Scientist: The target is a DUF5615 domain-containing protein from Candidatus Roizmanbacteria: MKFLVDENIPHSLIAFFIEKNYEILDVKNSKYHQANDEELSDLSVKENYIIITFDKDFLGIKKKQKQLRCIILNLSTLDVDYLKSYLEILFKKHKNILEKNNFLIFCKRDELVVF

The starting antibody Fv, numbered sequentially along each chain, is: VH: EVQLVQSGAEVKKPGASVKVSCKASGYTFLRSELYWVRQAPGQGLEWIGEIIPNSGKTNFNEKFKSRATLTVDTSTSTAYLELSSLRSEDTAVYYCARYGPDDYWGQGTLVTVSS VL: DIQMTQSPSSLSASVGDRVTITCKASQNIRDRLAWFQQKPGKAPKGLIRSADSLQSGVPSRFSGSGSGTDFTLTISSLQPEDFATYYCQQPYSASITFGQGTKVEIK

The two are predicted to dock like this:
């Protein structure tokens, strides 16, 4: 799986993706630094990235860009150990969703909503 | 502190190849995208290409695509530019640079191509 | 490729002057424009990203503006250390391009 990691994602959470040997584009440390959400959504569709973000604005972008593959972390905490554990469970239990051509996963503390 | 330290000056004959190294320190090497720029004497800046160390994915200026190779050694946090079939117009200072919130550049490597 | 054209190619100015450099893209690049400073024998130094965002440690006398195709770098009160060559760069397309440079010299 290939991930486009939004610039607001903590550095220590990026270590999770590197340790799992996932291909990443770290937006903050790329030529796409400070690119807007439409540019990032276009890039993700063109290059087959899954967007990882805290930004709920991607809910609206998903309605316009049907091919978007996105995970929104709408959790009450920025605790990196909690976020890592959440993503580990997500990637194990919901592989079938992550393999689809398009999706938006809205992550909440005790549940997730798939669009 | 972020540092990019490049290999020393090189003198080459036409038709030869050169390999310039760029050793990174002070940040997570696998996180940042690197790019290469050259500057011929008295001339402006010319982008050669870029590499994502995490995946090895590259993009090139079409002018160099057939002659340039970008690689990384993640165990030593070192990026390499190799340029083949050298000509006199390849005489330039070659820079590596890191993308990010702030730009960081290597000190430059003079490559002189003379018959 | 997106062609970047700077104006002027060179200028002469005195310490304390306001200096304005323009950069024109051959097609719409939104706000995806960077400015770099280069002194002789040195690597370029980043000044501005995204048309108007100063990089860390860059003095506030530097500012950028513009969007689309027309961009401006302004130095509000030129200092002795600002005599250099300035380049614009677009990282918008897959193939990154630089302007040809603007040399700022002592009058």
């Amino acid at each position: 799986m290939k991930f486009l990691v939004d610039e607001n994602i903590p550095h220590s959470l990026i270590a999770f993706f590197i340790e799992k040997n996932y291909e990443i584009l770290d937006v903050k440390n790329s030529k796409y630094h400070q690119a807007n959400d439409e540019e990032l959504s276009d890039l993700s569709v063109k290059e087959n990235y899954i967007i990882i973000t805290f930004d709920k604005d991607f809910l609206g972008i998903k309605k316009k860009q049907k091919q978007l593959r996105c995970i929104i972390l709408n959790l009450s905490t920025l605790d990196v150990d909690y976020l890592k554990s959440y993503l580990e469970i997500l990637f194990k239990k919901h592989k079938n969703i992550l393999e689809k051509n398009n999706f938006l996963i809205f992550c909440k503390r005790d549940e997730l909503v798939v669009f | 502190e972020v540092q990019l330290v490049q290999s020393g000056a090189e003198v080459k004959k036409p038709g030869a190849s050169v390999k310039v190294s760029c050793k990174a320190s002070g940040y997570t090497f696998l996180r940042s995208e690197l790019y290469w720029v050259r500057q011929a004497p008295g001339q402006g800046l010319e982008w050669i290409g870029e590499i994502i160390p995490n995946s090895g994915k590259t993009n090139f200026n079409e002018k160099f695509k057939s002659r340039a190779t970008l690689t990384v050694d993640t165990s030593t946090s070192t990026a390499y530019l190799e340029l083949s079939s050298l000509r006199s117009e390849d005489t330039a200072v070659y820079y590596c640079a890191r993308y990010g919130p702030d730009d960081y550049w290597g000190q430059g490597t003079l490559v002189t191509v003379s018959s | 490729d997106i062609q970047m054209t700077q104006s002027p190619s060179s200028l002469s100015a005195s310490v304390g002057d306001r200096v304005t450099i323009t950069c024109k893209a051959s097609q719409n690049i939104r706000d995806r424009l960077a400015w770099f400073q280069q002194k002789p024998g040195k690597a370029p130094k980043g000044l501005i990203r995204s048309a108007d965002s100063l990089q860390s440690g860059v003095p506030s006398r530097f500012s950028g503006s513009g969007s689309g195709t027309d961009f401006t770098l302004t130095i509000s009160s030129l200092q002795p250390e600002d005599f250099a060559t300035y380049y614009c760069q677009q990282p918008y397309s897959a193939s990154i391009t630089f302007g040809q440079g603007t040399k700022v010299e002592i009058k």

Where does it sit?

Colleague: Over the target's loop from Lys28 to Asn36, the neighbouring strand from Glu23 to Asp26, and helical residues including His11, Ile14, Glu39 and Glu47. Nothing here is measured: all structures and binding effects are computed predictions.

Scientist: In the first round, do heavy Ser32Gly and Glu33Gln, in CDR-H1, make it bind better?

Colleague: Yes, predicted binding goes up. Heavy Gln33 keeps glutamate's hydrogen bonds to the target backbone at Asn29 and Lys31, and adds contact with Ser30. Heavy 32 only grazes target Asn29 either way. A neutral amide may suit this loop better than an acid, but the mutations share the credit. Both enter the baseline.

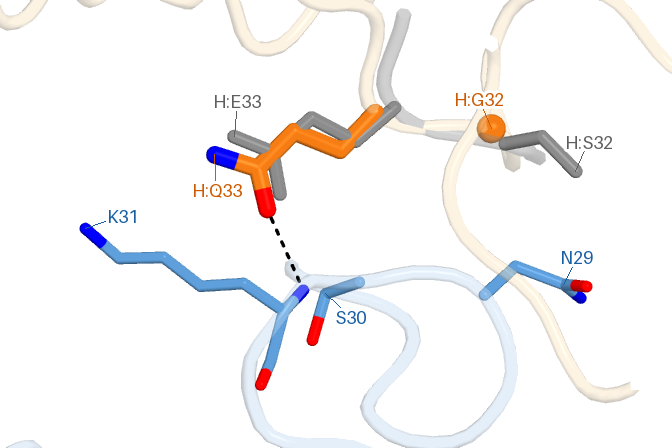
Heavy Glu33Gln and Ser32Gly beside target Asn29, Ser30 and Lys31, with old side chains gray, new ones orange and target residues blue. Here and below, any dashes link polar atoms that lie close in one sampled model; only those that persist from model to model count as bonds in the text.

Scientist: What's heavy Pro53Val, in CDR-H2, likely to do?

Colleague: It's predicted to enhance binding. Neither residue touches the target steadily. Elsewhere, heavy Arg98 gains a hydrogen bond to target Asn29, while heavy Arg31 loses contact with target Ile18. Removing proline's constraint may let the loop settle differently, though the contacts don't establish that. Valine stays.

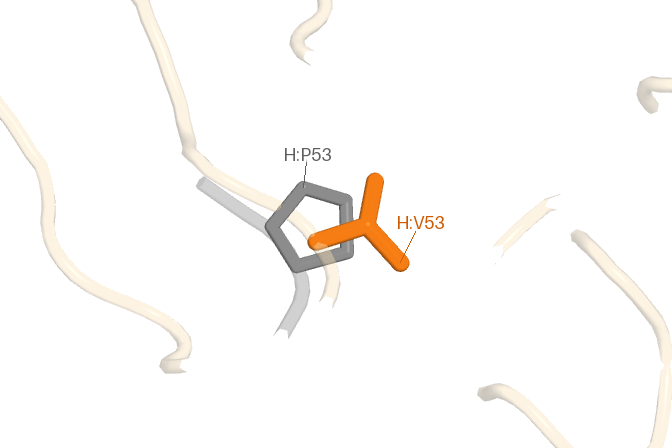
Heavy Pro53Val, with no target residue near enough to draw.

Scientist: Do heavy Ser55Glu and Lys57Arg, with light Tyr92Asp, make a better or a worse binder?

Colleague: A far worse one, by prediction. In the baseline, heavy Ser55 rests against target Glu23, heavy Lys57 pairs with target Glu47, and light Tyr92 lies against target Glu39. The variant can't be placed reliably, so its contacts are unknown. Setting new acids beside target glutamates plausibly causes repulsion.

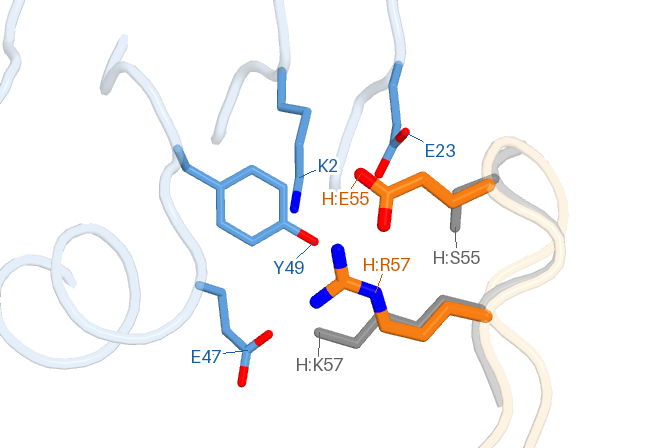
Heavy Ser55Glu and Lys57Arg, overlaid on the earlier design's pose, near target Lys2, Glu23, Glu47 and Tyr49.

Scientist: Tell me whether heavy Gln33Asp affects binding.

Colleague: It seems to: predicted binding weakens. Aspartate keeps the backbone bond to target Asn29 but loses the Ser30 contact and the bond to Lys31's backbone. Heavy Ile52 also parts from target Leu25. The shorter, charged side chain probably can't reach along the loop, so glutamine stays.

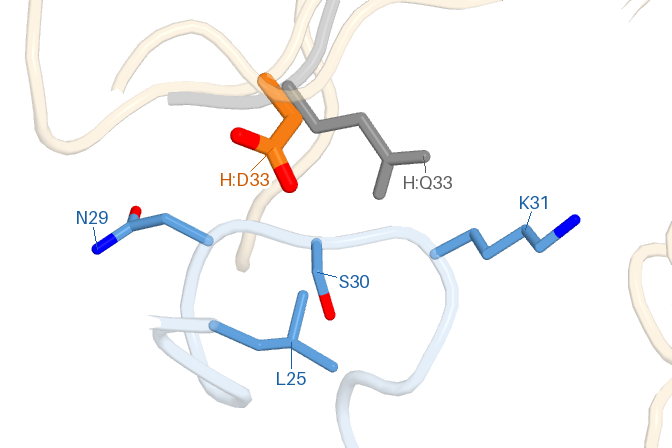
Heavy Gln33Asp beside target Leu25, Asn29, Ser30 and Lys31.

Scientist: Do heavy Lys57Arg and light Ser93Gly improve on the baseline?

Colleague: No, predicted binding stays about the same. Heavy Arg57 trades the salt bridge to target Glu47 for one to Glu23, and comes close to the like-charged Lys2. In CDR-L3, light Gly93 only brushes target Lys31, which serine's backbone hydrogen-bonds. Neither mutation is kept.

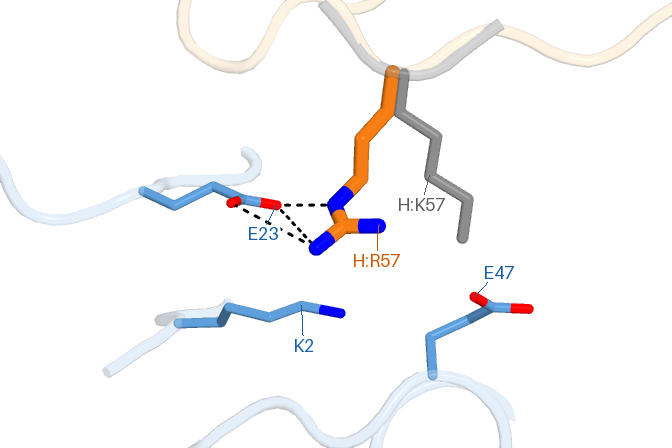
Heavy Lys57Arg among target Lys2, Glu23 and Glu47.

Scientist: What should I expect from heavy Gly100Ala and Pro101Thr, in CDR-H3?

Colleague: A large predicted drop. Heavy Thr101 gains a hydrogen bond to target His33 but loses proline's contact with Lys28. Heavy Ala100 still skims target Lys28 and Asn29, but no longer Ser30 or His33. The loop's shape may depend on glycine's freedom, proline's rigidity or both. The original pair stays.

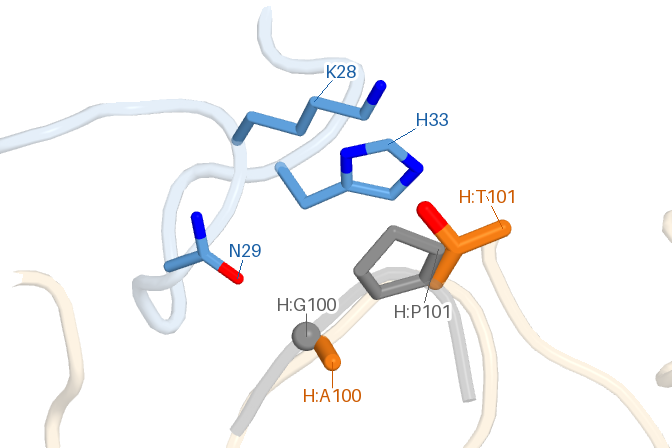
Heavy Pro101Thr and Gly100Ala near target Lys28, Asn29 and His33.

Scientist: Is it a better or a worse binder with heavy Arg31Tyr?

Colleague: Neither; it stays comparable in the prediction. Arginine's hydrogen bond to target His11 and salt bridge to Asp26 disappear, while tyrosine still lies against His11 and Ile14. An aromatic ring on that helix may make up for the polar bonds. The baseline is unchanged.

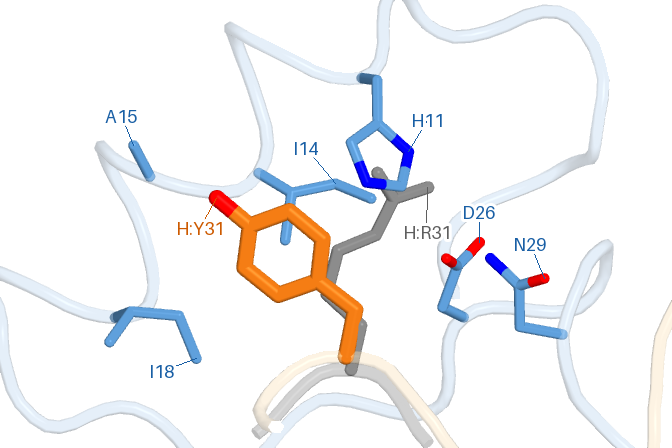
Heavy Arg31Tyr near target His11, Ile14, Ala15, Ile18, Asp26 and Asn29.

Scientist: Do light Arg30Ser, Arg32Ile and Tyr92Asp affect binding?

Colleague: They seem to: modelled binding weakens. In CDR-L1, light Ile32 still touches target Glu39 but lacks arginine's salt bridge to it, bond to the Lys31 backbone and contact with Tyr32. Light Ser30 gains a hydrogen bond to Glu39, while light Asp92 loses tyrosine's contact there. The whole binder shifts, rearranging heavy-chain contacts too. Removing positive charge and adding an acid probably suits this acidic helix poorly. All are dropped.

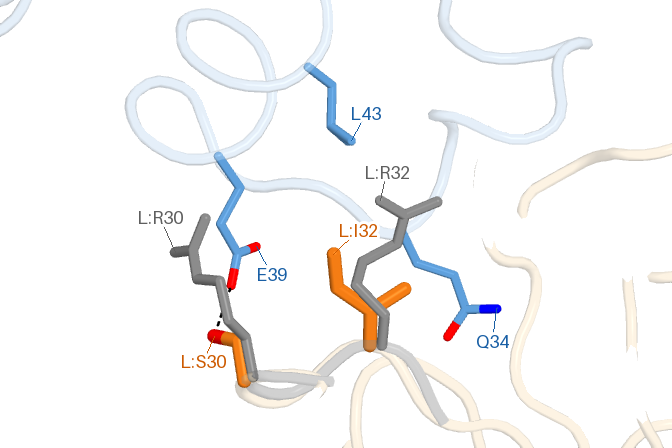
Light Arg32Ile and Arg30Ser near target Gln34, Glu39 and Leu43, with the old binder overlaid on the new pose.

Scientist: Does heavy Lys57Arg help by itself?

Colleague: No, predicted binding is about level. Arginine again switches from target Glu47 to Glu23 and sits beside Lys2, apparently an even trade. That makes it an unlikely sole cause of the third round's drop. Lysine stays.

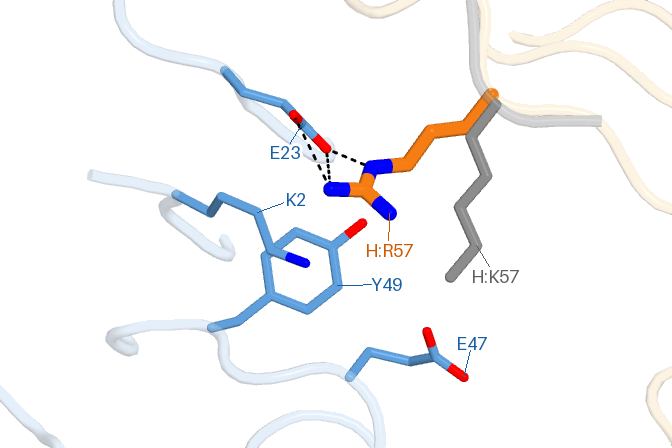
Heavy Lys57Arg near target Lys2, Glu23, Glu47 and Tyr49.

Scientist: What are heavy Arg31Tyr, light Ser93Gly and light Ile96Thr likely to do together?

Colleague: They're expected to enhance binding. Light Thr96 hydrogen-bonds to target Lys31, which isoleucine only grazes. Light Gly93 keeps the backbone bond to that lysine, and light Pro91 now touches it. Heavy Tyr31 covers target His11, Ile14 and Asp26 without arginine's polar bonds, and heavy Arg98 lets go of target Asn29.

The tyrosine and glycine bring no gain in earlier rounds, so I suspect threonine, whose hydroxyl suits a lysine, but it isn't tested alone. All three join the baseline.

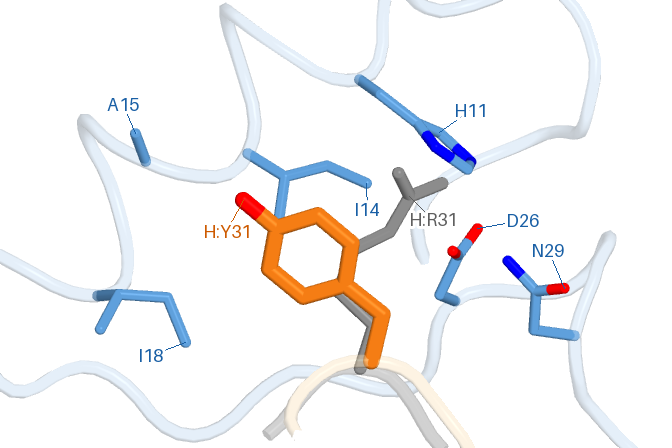
Heavy Arg31Tyr beside target His11, Ile14, Ala15, Ile18, Asp26 and Asn29.

Scientist: Does light Arg32Leu make it better or worse?

Colleague: Worse, the predictions say. Leucine touches target Ala35 and Glu39, but loses the Glu39 salt bridge, the Lys31 backbone bond and the Tyr32 contact. Hydrogen bonds from light Ser50 to target Gln34 and light Thr96 to target Lys31 go too. Arginine seems to tie the target's loop and helix together as a hydrophobic side chain can't, so it stays.

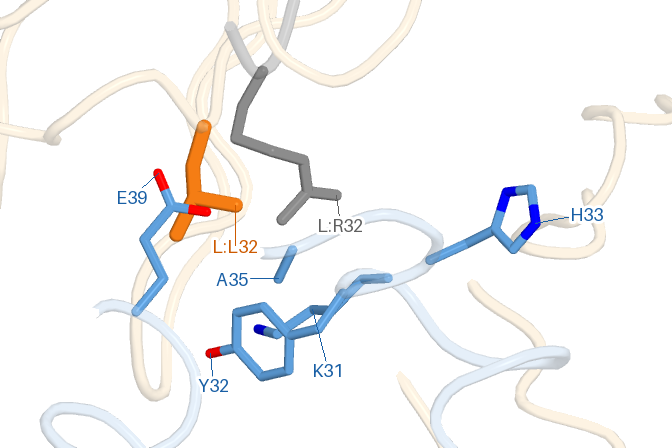
Light Arg32Leu among target Lys31, Tyr32, His33, Ala35 and Glu39.

Scientist: Tell me whether heavy Gln33Glu, light Ala94Asp and light Thr96Val change anything.

Colleague: They seem to: predicted binding falls. Heavy Glu33 keeps glutamine's contacts. Light Asp94 gains a salt bridge to target Lys46 but sits near Glu47's like charge. Light Val96, similar to threonine in shape but without the hydroxyl, loses the bond to target Lys31. That loss or either new charge could be responsible, and none is carried forward.

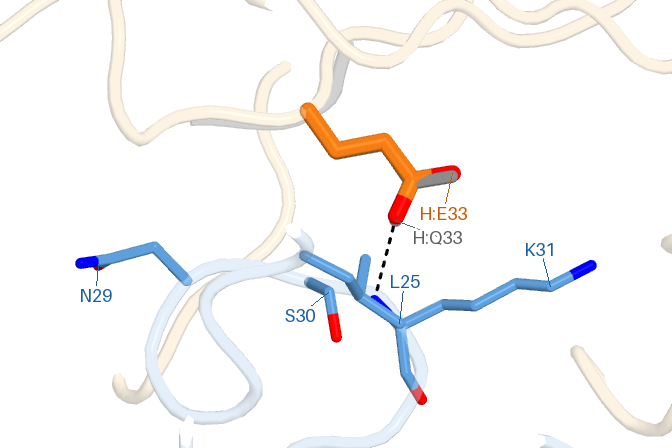
Heavy Gln33Glu near target Leu25, Asn29, Ser30 and Lys31.

Scientist: Do heavy Gln33Met and light Gly93Ser raise binding?

Colleague: No, it's expected to stay about the same. Heavy Met33 lies against target Ser30 and Lys31 without glutamine's hydrogen bonds, and light 93 bonds to target Lys31 through its backbone either way. Reach and fit may matter more than polar bonding at heavy 33, though methionine isn't tested alone. The baseline stands.

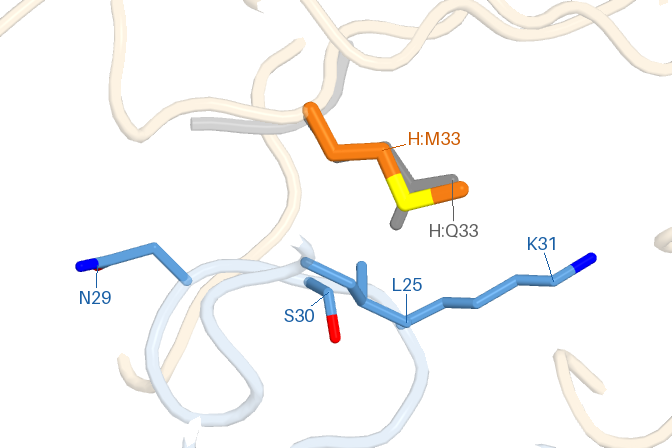
Heavy Gln33Met beside target Leu25, Asn29, Ser30 and Lys31.

Scientist: What's the likely effect of heavy Asn54Leu and Tyr99Trp with light Pro91Thr?

Colleague: They're predicted to diminish binding sharply. Heavy Leu54 still touches target Ile18 and Ile24 but can't make asparagine's hydrogen bond to the Ile24 backbone. Heavy Trp99 and light Thr91 keep their predecessors' partners, yet light Thr96 loses its bond to target Lys31, and light Arg32 and Tyr92 lose contacts too. The fit around that lysine may be disturbed, but I can't single out a mutation. None is kept.

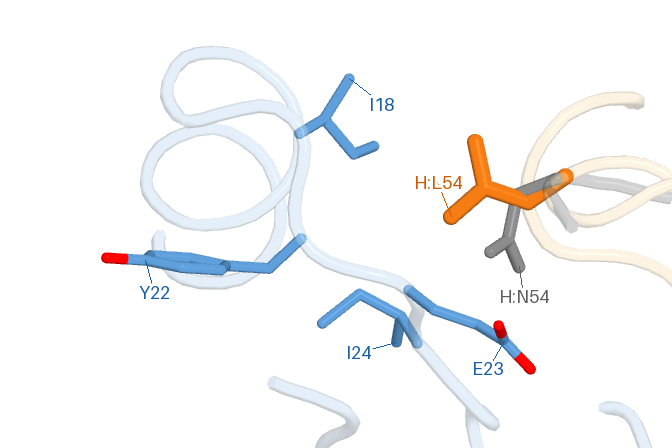
Heavy Asn54Leu near target Ile18, Tyr22, Glu23 and Ile24.

Scientist: Better or worse with heavy Tyr99Thr alone?

Colleague: Far worse, as modelled. Threonine touches target Ser30 and Lys31, as tyrosine does. Heavy Arg98 regains its bond to target Asn29, but light Thr96 again loses Lys31. Those changes hardly explain so large a drop. Perhaps tyrosine's ring holds the lysine in place, with threonine too small and tryptophan possibly too bulky. Tyrosine stays.

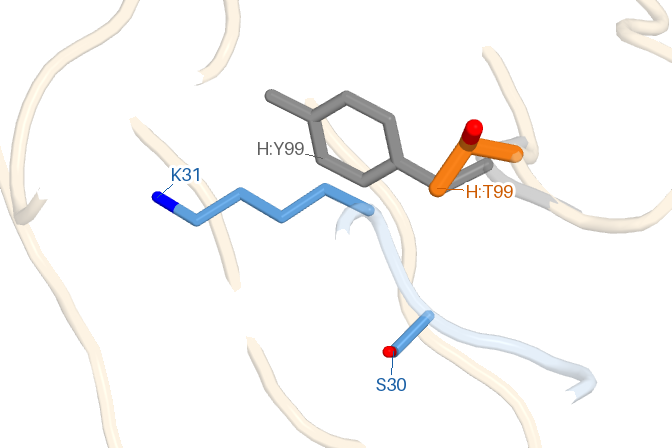
Heavy Tyr99Thr beside target Ser30 and Lys31.

Scientist: Does heavy Asn54Ser affect binding?

Colleague: It seems to: computed binding weakens. Serine keeps the hydrogen bond to target Ile24's backbone but no longer nestles against Ile18 and Ile24. Leucine keeps the packing and loses the bond, so asparagine probably suits this strand edge by supplying both. It stays.

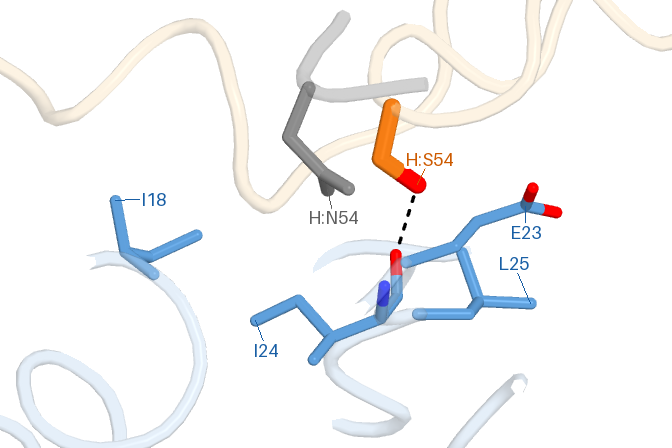
Heavy Asn54Ser near target Ile18, Glu23, Ile24 and Leu25.

Scientist: Which design comes out best overall?

Colleague: The tenth round's: VH: EVQLVQSGAEVKKPGASVKVSCKASGYTFLYGQLYWVRQAPGQGLEWIGEIIVNSGKTNFNEKFKSRATLTVDTSTSTAYLELSSLRSEDTAVYYCARYGPDDYWGQGTLVTVSS VL: DIQMTQSPSSLSASVGDRVTITCKASQNIRDRLAWFQQKPGKAPKGLIRSADSLQSGVPSRFSGSGSGTDFTLTISSLQPEDFATYYCQQPYGASTTFGQGTKVEIK

It carries heavy Arg31Tyr, Ser32Gly, Glu33Gln and Pro53Val, with light Ser93Gly and Ile96Thr. It's predicted to bind far better than the start, with moderate confidence in the interface.

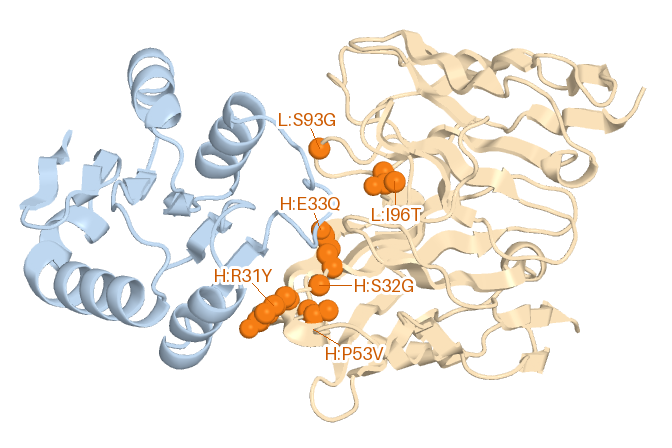
The whole final complex, target pale blue and binder pale orange, with side chains that differ from the start as orange spheres.

Scientist: So what does this target want from a binder?

Colleague: The predictions favor enclosing target Lys31, with heavy Glu50 supplying a salt bridge, heavy Tyr99 a ring and light Thr96 a hydroxyl. They favor a long, neutral side chain at heavy 33, arginine at light 32 facing target Glu39, and asparagine at heavy 54 on the strand edge. Valine is preferred to proline at heavy 53, and heavy Gly100 and Pro101 are best left together. There is latitude at heavy 31 for arginine or tyrosine, heavy 57 for lysine or arginine, and light 93 for serine or glycine.

They disfavor shortening heavy 33, 54 or 99, making light 32 hydrophobic and, less certainly, adding acids near target Glu23, Glu39 or Glu47.